The target is an FeS cluster biogenesis domain-containing protein.

Target sequence: MVKMTIEADALNLLEKRGYSKFPLLLIVDGGGGDYSIEGGSCSLGADYSIIALDTRQTDSRYPIEIQTNTDLKIYTSDYDLAFLGDNLVLYIKDTTLHLRNDGGLLTGNVKLAKASDIAEAAKRGQLYDKNC

Starting design, which serves as the first template (heavy and light chains, each numbered sequentially): VH: DVQLQESGPSLVKPSQTLSLTCSVTGDSMTKYSYSWIRKFPGNRLEYMGYVDPRGDAVYNPSLKSRISITRDTSKNQYYLDLNSVTTEDTATYYCANRMVAYWGQGTLVTVSA VL: DIVLTQSPATLSVTPGNSVSLSCRASQSVSKFLHWYQQKSHESPRLLIKAANQLASGIPSRFSGSGSGTDFTLSINSVETEDFGMYFCQQLLRRTVTFGGGTKLEIK

In silico complex, binder last:
Amino acid sequence: MVKMTIEADALNLLEKRGYSKFPLLLIVDGGGGDYSIEGGSCSLGADYSIIALDTRQTDSRYPIEIQTNTDLKIYTSDYDLAFLGDNLVLYIKDTTLHLRNDGGLLTGNVKLAKASDIAEAAKRGQLYDKNC
Amino acid sequence: DVQLQESGPSLVKPSQTLSLTCSVTGDSMTKYSYSWIRKFPGNRLEYMGYVDPRGDAVYNPSLKSRISITRDTSKNQYYLDLNSVTTEDTATYYCANRMVAYWGQGTLVTVSA
Amino acid sequence: DIVLTQSPATLSVTPGNSVSLSCRASQSVSKFLHWYQQKSHESPRLLIKAANQLASGIPSRFSGSGSGTDFTLSINSVETEDFGMYFCQQLLRRTVTFGGGTKLEIK
Repeated sequence: MVKMTIEADALNLLEKRGYSKFPLLLIVDGGGGDYSIEGGSCSLGADYSIIALDTRQTDSRYPIEIQTNTDLKIYTSDYDLAFLGDNLVLYIKDTTLHLRNDGGLLTGNVKLAKASDIAEAAKRGQLYDKNC
Repeated sequence: DVQLQESGPSLVKPSQTLSLTCSVTGDSMTKYSYSWIRKFPGNRLEYMGYVDPRGDAVYNPSLKSRISITRDTSKNQYYLDLNSVTTEDTATYYCANRMVAYWGQGTLVTVSA
Repeated sequence: DIVLTQSPATLSVTPGNSVSLSCRASQSVSKFLHWYQQKSHESPRLLIKAANQLASGIPSRFSGSGSGTDFTLSINSVETEDFGMYFCQQLLRRTVTFGGGTKLEIK
């Protein structure tokens, strides 16, 4: 069971930016795939993203629910789970969104994006990057 | 408690299809991806590919023309078919999850006339 | 394709001494690299996740470091139970690749 504590300031940020209406994905973006915001580079430094879906329907490629202390519905995949670890904490520090686990800091800049915005940008994406 | 167990023939003739089954217990194929890995004589490991929670497979490009990985979620089993084998396909075949945290015990498959 | 090159191929060590094993990737894999140990007649065992995170149940004498293309597995004060094969594995791409392995042996 994957668990994440979302601290109040992080929750407020997500709600203010419109990330509370639809299911969320927590992913590791190494390039490629439908929710990549790295612009199709498979070799660049990967980072963690929270993606807001554009409907209440979940994505069957991300079937693993992350249990949180909030009403947010957050999902991930077994691929992404390999890089998340135990007892996640999503929190604000130095005005940016941070993610850590029991092993320490995962990232000091969790990326936020909406699936619809990614889909619009992806219409101009590079084909070789989608096959990573 | 997740367990993976390979089954299938230990001897296959050249040019035939190598077919193996992995039985999965303690886990769901609708949530997790499962893979095939082989270890050659000399200890080299090769990741062959995986099947994802939707039933879609991803293959190592070096094998793409002759490999198929499929599953049957009602039996909680997934399968390897490797076509047109040669003696160079002699290896210990492991089933594992996609991210290779759990491994089966492995089964030696010898390709010999 | 990402090639992982491990060195040395064989490393002889007296128990009680410390060692470092190298894994080099042909292109950046960020921190998405695992380390495994495989003893004779056993399945591989995960040691280090994501370059530097100790896996559950692994002794603290094991540690990992690196990012991008150069990674190191360190074993402080090697014990007799530590001898065997060590593999690195990249996880950034959709298809996983393994390094060629390092054999750690008693000397």

The structures here and the direction of every binding change are computed predictions, and no measurement has confirmed them.

Can you please tell me, is the variant with heavy K31A, Y32K and R54G plus light L92Q predicted to bind the target better than the template, worse, or the same?

Prediction: Worse, so the template stays as it is. In the template, heavy Tyr32 (CDR-H1) lies against the target's Ile64 and Asp78, with Lys31 lightly touching Pro63 beside them. Heavy Arg54 (CDR-H2) rests on the target's Ser60 and Arg61, close to a like charge, and light Leu92 (CDR-L3) hydrogen-bonds through its backbone to Tyr79. The variant's placement is too uncertain to show its new contacts. Swapping Tyr32 for Lys probably gives up aromatic surface against Ile64, but with four mutations together none can be singled out.

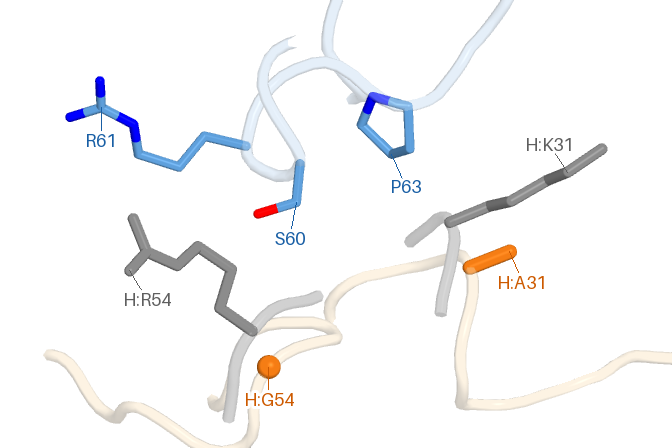
Heavy K31A and R54G laid onto the earlier pose, with the old side chains in gray, the new ones in orange and the target's Ser60, Arg61 and Pro63 in blue. Only one of the repeated predictions is pictured each time, with dashes for its possible hydrogen bonds; the description keeps to bonds found in a majority of the models.

Tell me whether heavy T30S together with heavy Y32E is predicted to leave the binder holding the target better or worse than the template.

Prediction: Far worse, and the template is kept. Both residues are in CDR-H1. Thr30 makes only slight contact with the target's Pro63, whereas Tyr32 covers Ile64 and Asp78. The model does not settle on a reliable position for the variant. A likely reason for the drop is charge: Glu32 would put a negative group near the target's negative Asp78, where an uncharged aromatic ring had been. T30S is the milder change, though the pair was never separated.

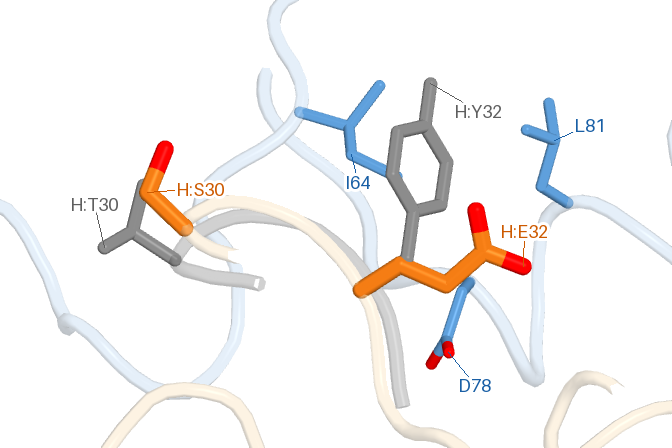
Heavy Y32E and T30S laid onto the earlier pose, with the target's Ile64, Asp78 and Leu81.

If we introduced heavy R54E and light Q27T, should we expect the binder to improve?

Prediction: No, expect a large decline; the template does not change. Heavy Arg54 sits against the target's Ser60 and Arg61, and light Gln27 (CDR-L1) has no steady contact with the target. On charge alone, Glu54 looks attractive, since it would place a negative group near the positive Arg61. The prediction goes the other way, and without a dependable pose for the variant, the contacts do not explain why.

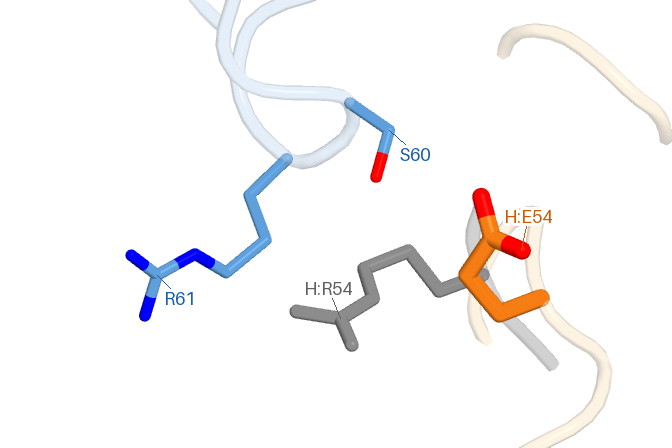
Heavy R54E laid onto the earlier pose, with the target's Ser60 and Arg61.

Would the variant with heavy K31G and light Q53R, L92Y and R93K be predicted to hurt the binder's grip on the target?

Prediction: Yes, it would weaken binding by a wide margin, so the template stands. Heavy Lys31 has light contact with the target's Pro63, Ile64 and Asp78. In CDR-L3, Leu92 contributes a backbone hydrogen bond to Tyr79, and Arg93 lightly meets Cys42, Tyr79 and Cys132. Light Gln53 (CDR-L2) has no steady partner. The new contacts cannot be read with confidence. K31G removes a whole side chain, which may contribute, but the four mutations cannot be told apart.

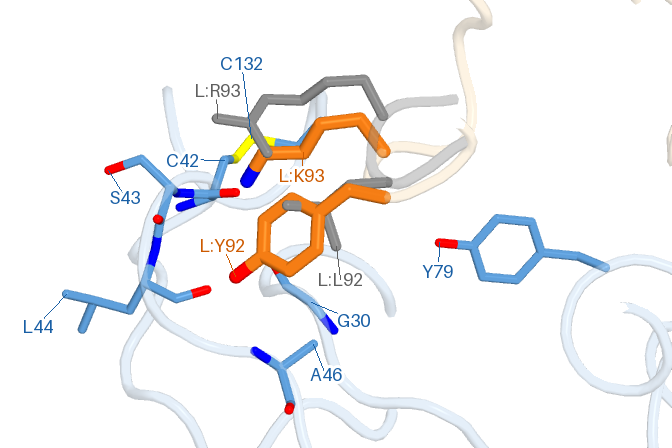
Light R93K and L92Y laid onto the earlier pose, with target residues including Gly30, Cys42, Ala46, Tyr79 and Cys132.

Suppose heavy R54T and light N52T were introduced into the binder. What would happen to its predicted binding?

Prediction: It would likely improve, and this variant becomes the new template. Heavy Thr54 still rests on the target's Ser60 and Arg61, but the like charge beside Arg61 is gone. Heavy Lys31 also settles more firmly against Pro63. Light residue 52 (CDR-L2) has no steady contact before or after. Relief from charge repulsion may help, but it cannot be the whole story, because R54E removed the same positive charge and fared far worse.

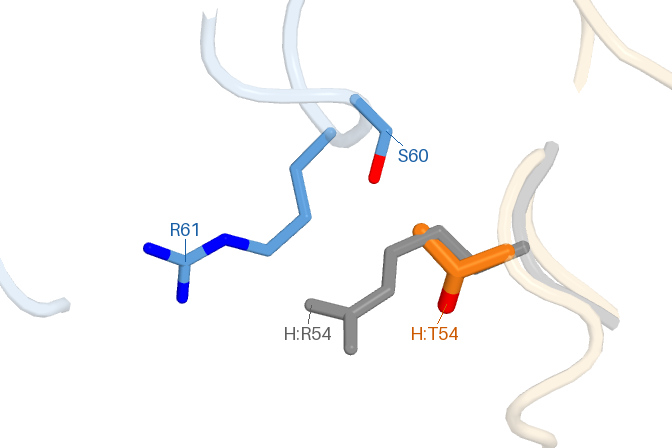
Heavy R54T, with the target's Ser60 and Arg61.

Can you please tell me, is the variant with light Q53M and A55V predicted to bind better than the template, worse, or the same?

Prediction: About the same, so the template is retained with Gln53 and Ala55. Both positions are in CDR-L2. Gln53 only skims the target's Gly85, Asn101 and Leu106, while Met53 lies against Phe83 and Leu84. Light His34 also gains contact with Phe83. Residue 55 has no steady partner in either form. Met's nonpolar side chain plausibly suits Phe83 and Leu84, yet the added contact brings no clear predicted gain.

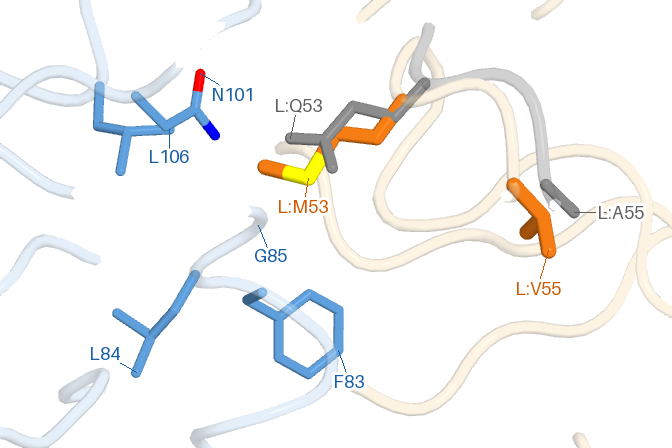
Light Q53M and A55V, with the target's Phe83, Leu84, Gly85, Asn101 and Leu106.

Tell me whether light K31T with light F32Y is predicted to leave the binder holding the target better or worse than the template.

Prediction: Far worse; the template carries on unchanged. Both residues belong to CDR-L1. Lys31 makes slight contact with the target's Phe83 and Leu106, and Phe32 lies against Val28, Ala46 and Phe83. The variant has no trustworthy placement. Tyr keeps the aromatic ring but adds a polar hydroxyl, which may be unwelcome among such nonpolar neighbors. K31T came along too, so this remains a suggestion.

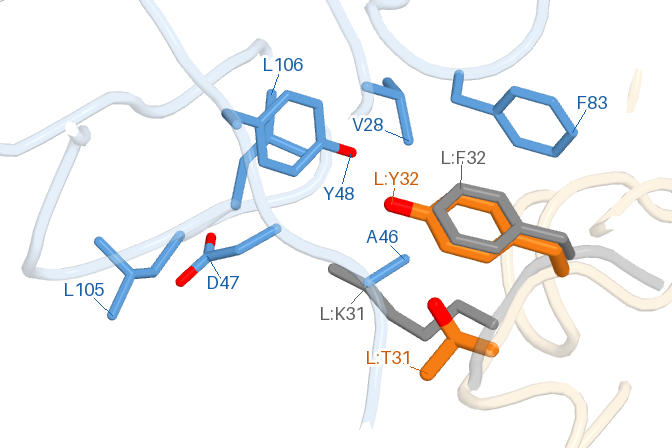
Light F32Y and K31T laid onto the earlier pose, with target residues including Val28, Ala46, Phe83 and Leu106.

If we introduced heavy T54G and light K31I, Q53M and L92Y, should we expect the binder to improve?

Prediction: Yes, improvement expected, and this variant is the new template. Light Ile31 now rests on the target's Ala46, a sensible match of nonpolar groups. Light Tyr92 no longer shows the backbone bond to Tyr79; instead its side chain hydrogen-bonds to the backbone of Gly30 and Ser41 and lies against Gly30. Nearby, light Phe32 gains Tyr79, His34 gains Phe83 and Arg93 gains Gly31. There are costs: heavy Gly54 only grazes Ser60, and heavy Lys31 loses its firm contact with Pro63. The gain belongs to the set, not to any one mutation.

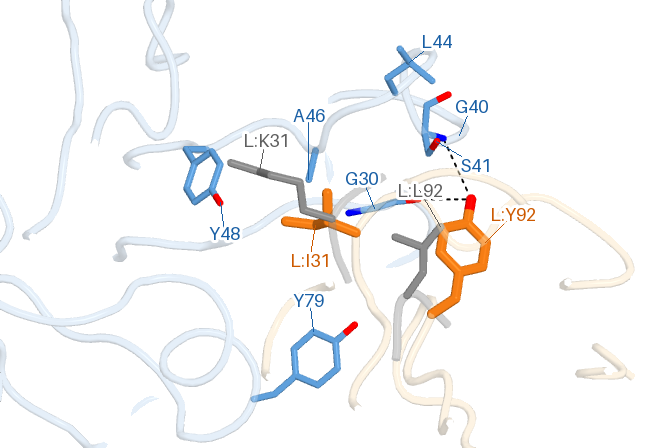
Light L92Y and K31I, with target residues including Gly30, Ser41, Ala46 and Tyr79.

Would the variant with heavy A57T and heavy A101I be predicted to hurt the binder's grip on the target?

Prediction: Yes, it would weaken binding, and the template is unchanged. Ala57 is in CDR-H2 and Ala101 in CDR-H3. Neither has a steady contact with the target, and neither replacement gains one. Both new side chains are larger, but the contacts offer no explanation for the decline.

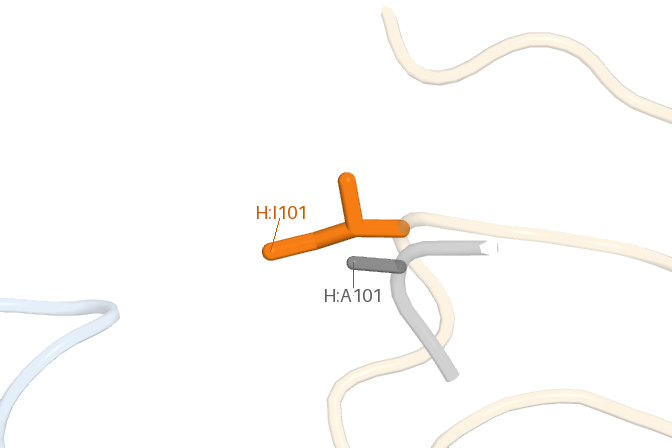
Heavy A101I, which has no target residue close enough to be drawn.

Suppose light R94K and light T95S were introduced into the binder. What would happen to its predicted binding?

Prediction: It would probably weaken, so the template holds. In CDR-L3, Arg94 lies against the target's Tyr79 and forms a salt bridge with Asp80. Lys94 has no steady contact, and residue 95 has none in either form. Since Lys is also positive, charge alone does not seem to be enough here; Arg's larger charged group may be better suited to holding both neighbors.

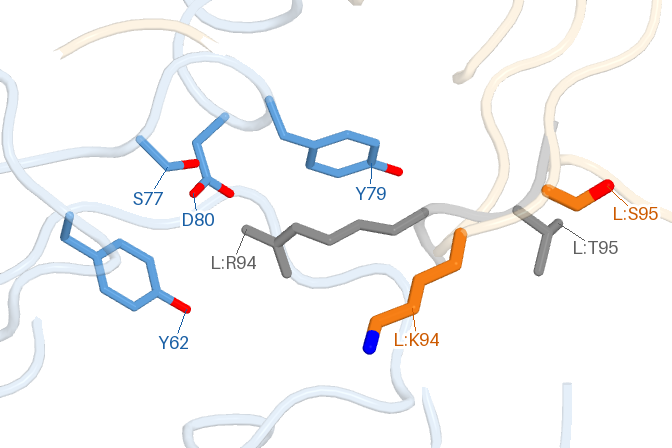
Light R94K and T95S, with the target's Tyr62, Ser77, Tyr79 and Asp80.

Can you please tell me, is the variant with light F32H, L54R, R93K and R94K predicted to bind better than the template, worse, or the same?

Prediction: Far worse, leaving the template in place. Phe32 lies against the target's Val28, Gly30, Ala46, Tyr79 and Phe83. The Arg93 side chain hydrogen-bonds to the backbone of Gly30, Gly31 and Gly39, and Arg94 holds Tyr79 and Asp80. Leu54 (CDR-L2) has no steady contact. The variant's own contacts are not resolved. His is more polar than Phe and so probably fits this nonpolar setting less well, but the mutations cannot be separated.

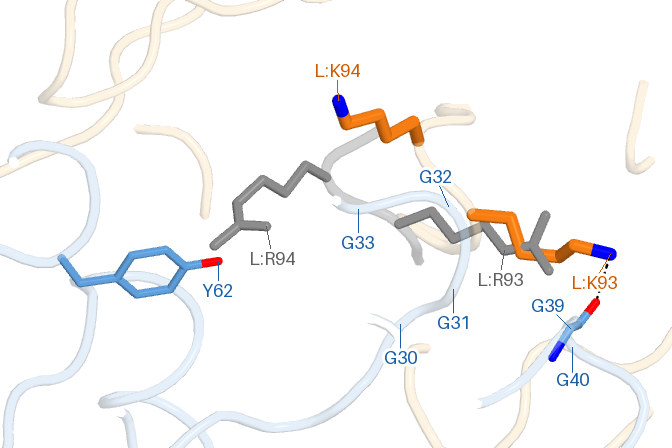
Light R93K and R94K, with target residues including Gly30, Gly31, Gly39, Gly40 and Tyr62.

Tell me whether heavy S28D with light L33H is predicted to leave the binder holding the target better or worse than the template.

Prediction: Better, and the variant becomes the template. Heavy residue 28 (CDR-H1) has no steady target contact before or after, and light residue 33 (CDR-L1) grazes Phe83 in both forms. The one visible gain is indirect: heavy Lys31 again rests against the target's Pro63. The direct contacts of the mutated residues do not explain the improvement.

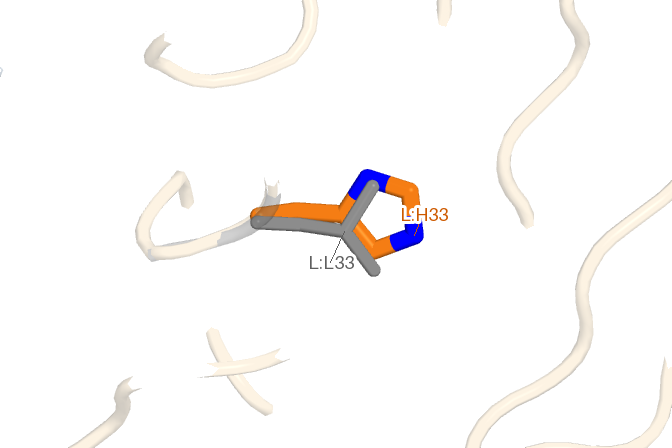
Light L33H, which has no target residue close enough to be drawn.

If we introduced heavy M99A and light S30G, should we expect the binder to improve?

Prediction: No, expect a decline; the template remains. Heavy Met99 (CDR-H3) lies against the target's Asp78 and Tyr79, while Ala99 just reaches Asp78. The light Ser30 (CDR-L1) side chain hydrogen-bonds to the backbone of Ala46, a bond Gly30 cannot make without a side chain. Heavy Lys31 also loses Pro63, and light Arg94 loses its salt bridge with Asp80. New contacts from heavy Arg98 to Tyr79 and light Arg93 to the Gly40 backbone do not offset this. Lost side-chain contact is the likely reason, shared between the two mutations.

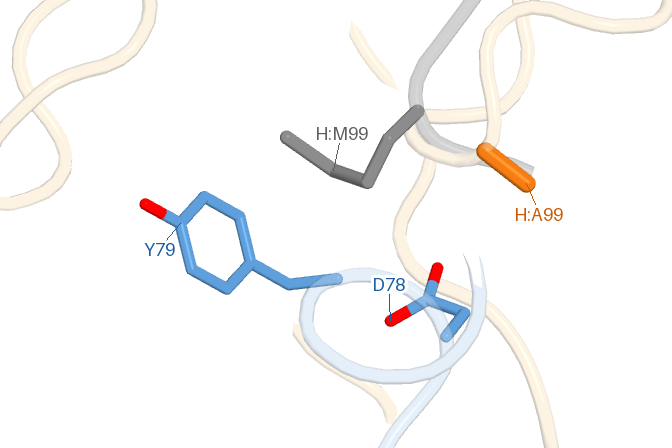
Heavy M99A, with the target's Asp78 and Tyr79.

Would the variant with heavy M99K and light F32W be predicted to hurt the binder's grip on the target?

Prediction: Yes, it would weaken binding severely, so the template is kept. Heavy Met99 contacts Asp78 and Tyr79, and light Phe32 touches Val28, Gly30, Ala46, Tyr79 and Phe83. No reliable pose emerges for the variant. Trp is aromatic like Phe but bulkier, and may be too large for this closely surrounded spot. Lys99 could in principle attract Asp78, but any such benefit is not enough to rescue the pair.

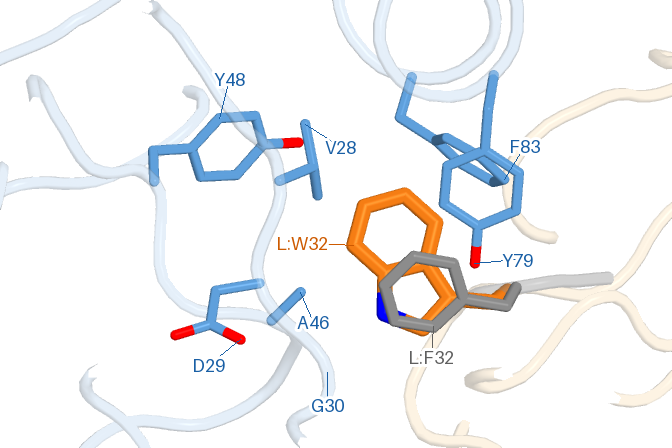
Light F32W laid onto the earlier pose, with target residues including Val28, Gly30, Ala46, Tyr79 and Phe83.

Suppose heavy K31Y and heavy Y32N were introduced into the binder. What would happen to its predicted binding?

Prediction: It would probably weaken greatly, and the template stays. The Lys31 side chain both rests on the target's Pro63 and hydrogen-bonds to its backbone; Tyr31 keeps only the first of these. Asn32 loses Ile64 and merely brushes Asp78, plausibly because it is smaller and lacks an aromatic ring. Light Tyr92 also loses its bond to Gly30, and light Arg94 loses Tyr79 and Asp80. Heavy Arg98 gains Tyr79 and Met99 gains Ala82, without making up the difference.

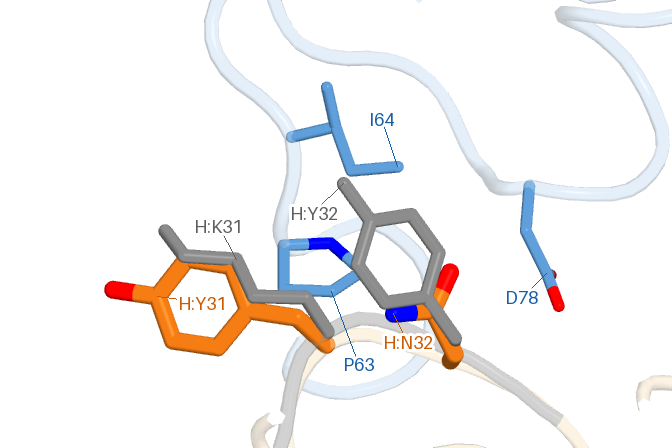
Heavy K31Y and Y32N, with the target's Pro63, Ile64 and Asp78.

The best design overall is therefore the one that arose from heavy S28D with light L33H. Relative to the start, it carries heavy S28D and R54G, and light K31I, L33H, N52T, Q53M and L92Y. It is predicted to bind far better than the starting design, with a confidently modelled interface.

Final design: VH: DVQLQESGPSLVKPSQTLSLTCSVTGDDMTKYSYSWIRKFPGNRLEYMGYVDPGGDAVYNPSLKSRISITRDTSKNQYYLDLNSVTTEDTATYYCANRMVAYWGQGTLVTVSA VL: DIVLTQSPATLSVTPGNSVSLSCRASQSVSIFHHWYQQKSHESPRLLIKAATMLASGIPSRFSGSGSGTDFTLSINSVETEDFGMYFCQQLYRRTVTFGGGTKLEIK

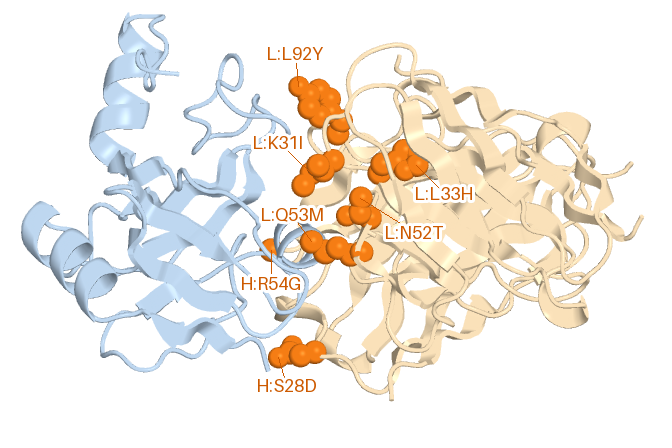
The whole final complex, with the target in pale blue, the binder in pale orange and the side chains that differ from the start as orange spheres.

What does this target want from a binder? The predictions favor an aromatic, nonpolar Phe at light 32, against Val28, Ala46 and Phe83; Tyr, His and Trp all came with large declines, though always alongside other mutations. They favor Tyr at heavy 32, beside Ile64 and Asp78, where Lys, Glu and Asn each appeared in losing variants. Heavy Lys31 suits Pro63, and Ala, Gly and Tyr there all accompanied declines. A medium-sized nonpolar Met at heavy 99 looks preferable to Ala or Lys. In the light chain, Arg94 is favored for Tyr79 and Asp80, Arg93 for the glycine-rich stretch around Gly30 and Gly31, and Ser30 for the Ala46 backbone.

Some lessons are less settled. Light Tyr92 and Ile31 make fitting contacts in the final design, but L92Y also appeared in a variant that fared far worse. At heavy 54, Thr and Gly both occur in improved variants, yet Gly also occurs in a weakened one, and Glu is best avoided despite the nearby Arg61. Heavy Ser33 and Pro53 and light Leu91 contact the target but were never varied, so their importance is untested. Above all, the predictions advise against polar or oversized replacements at light 32, negative charge at heavy 32, and treating Lys as a stand-in for Arg at light 94.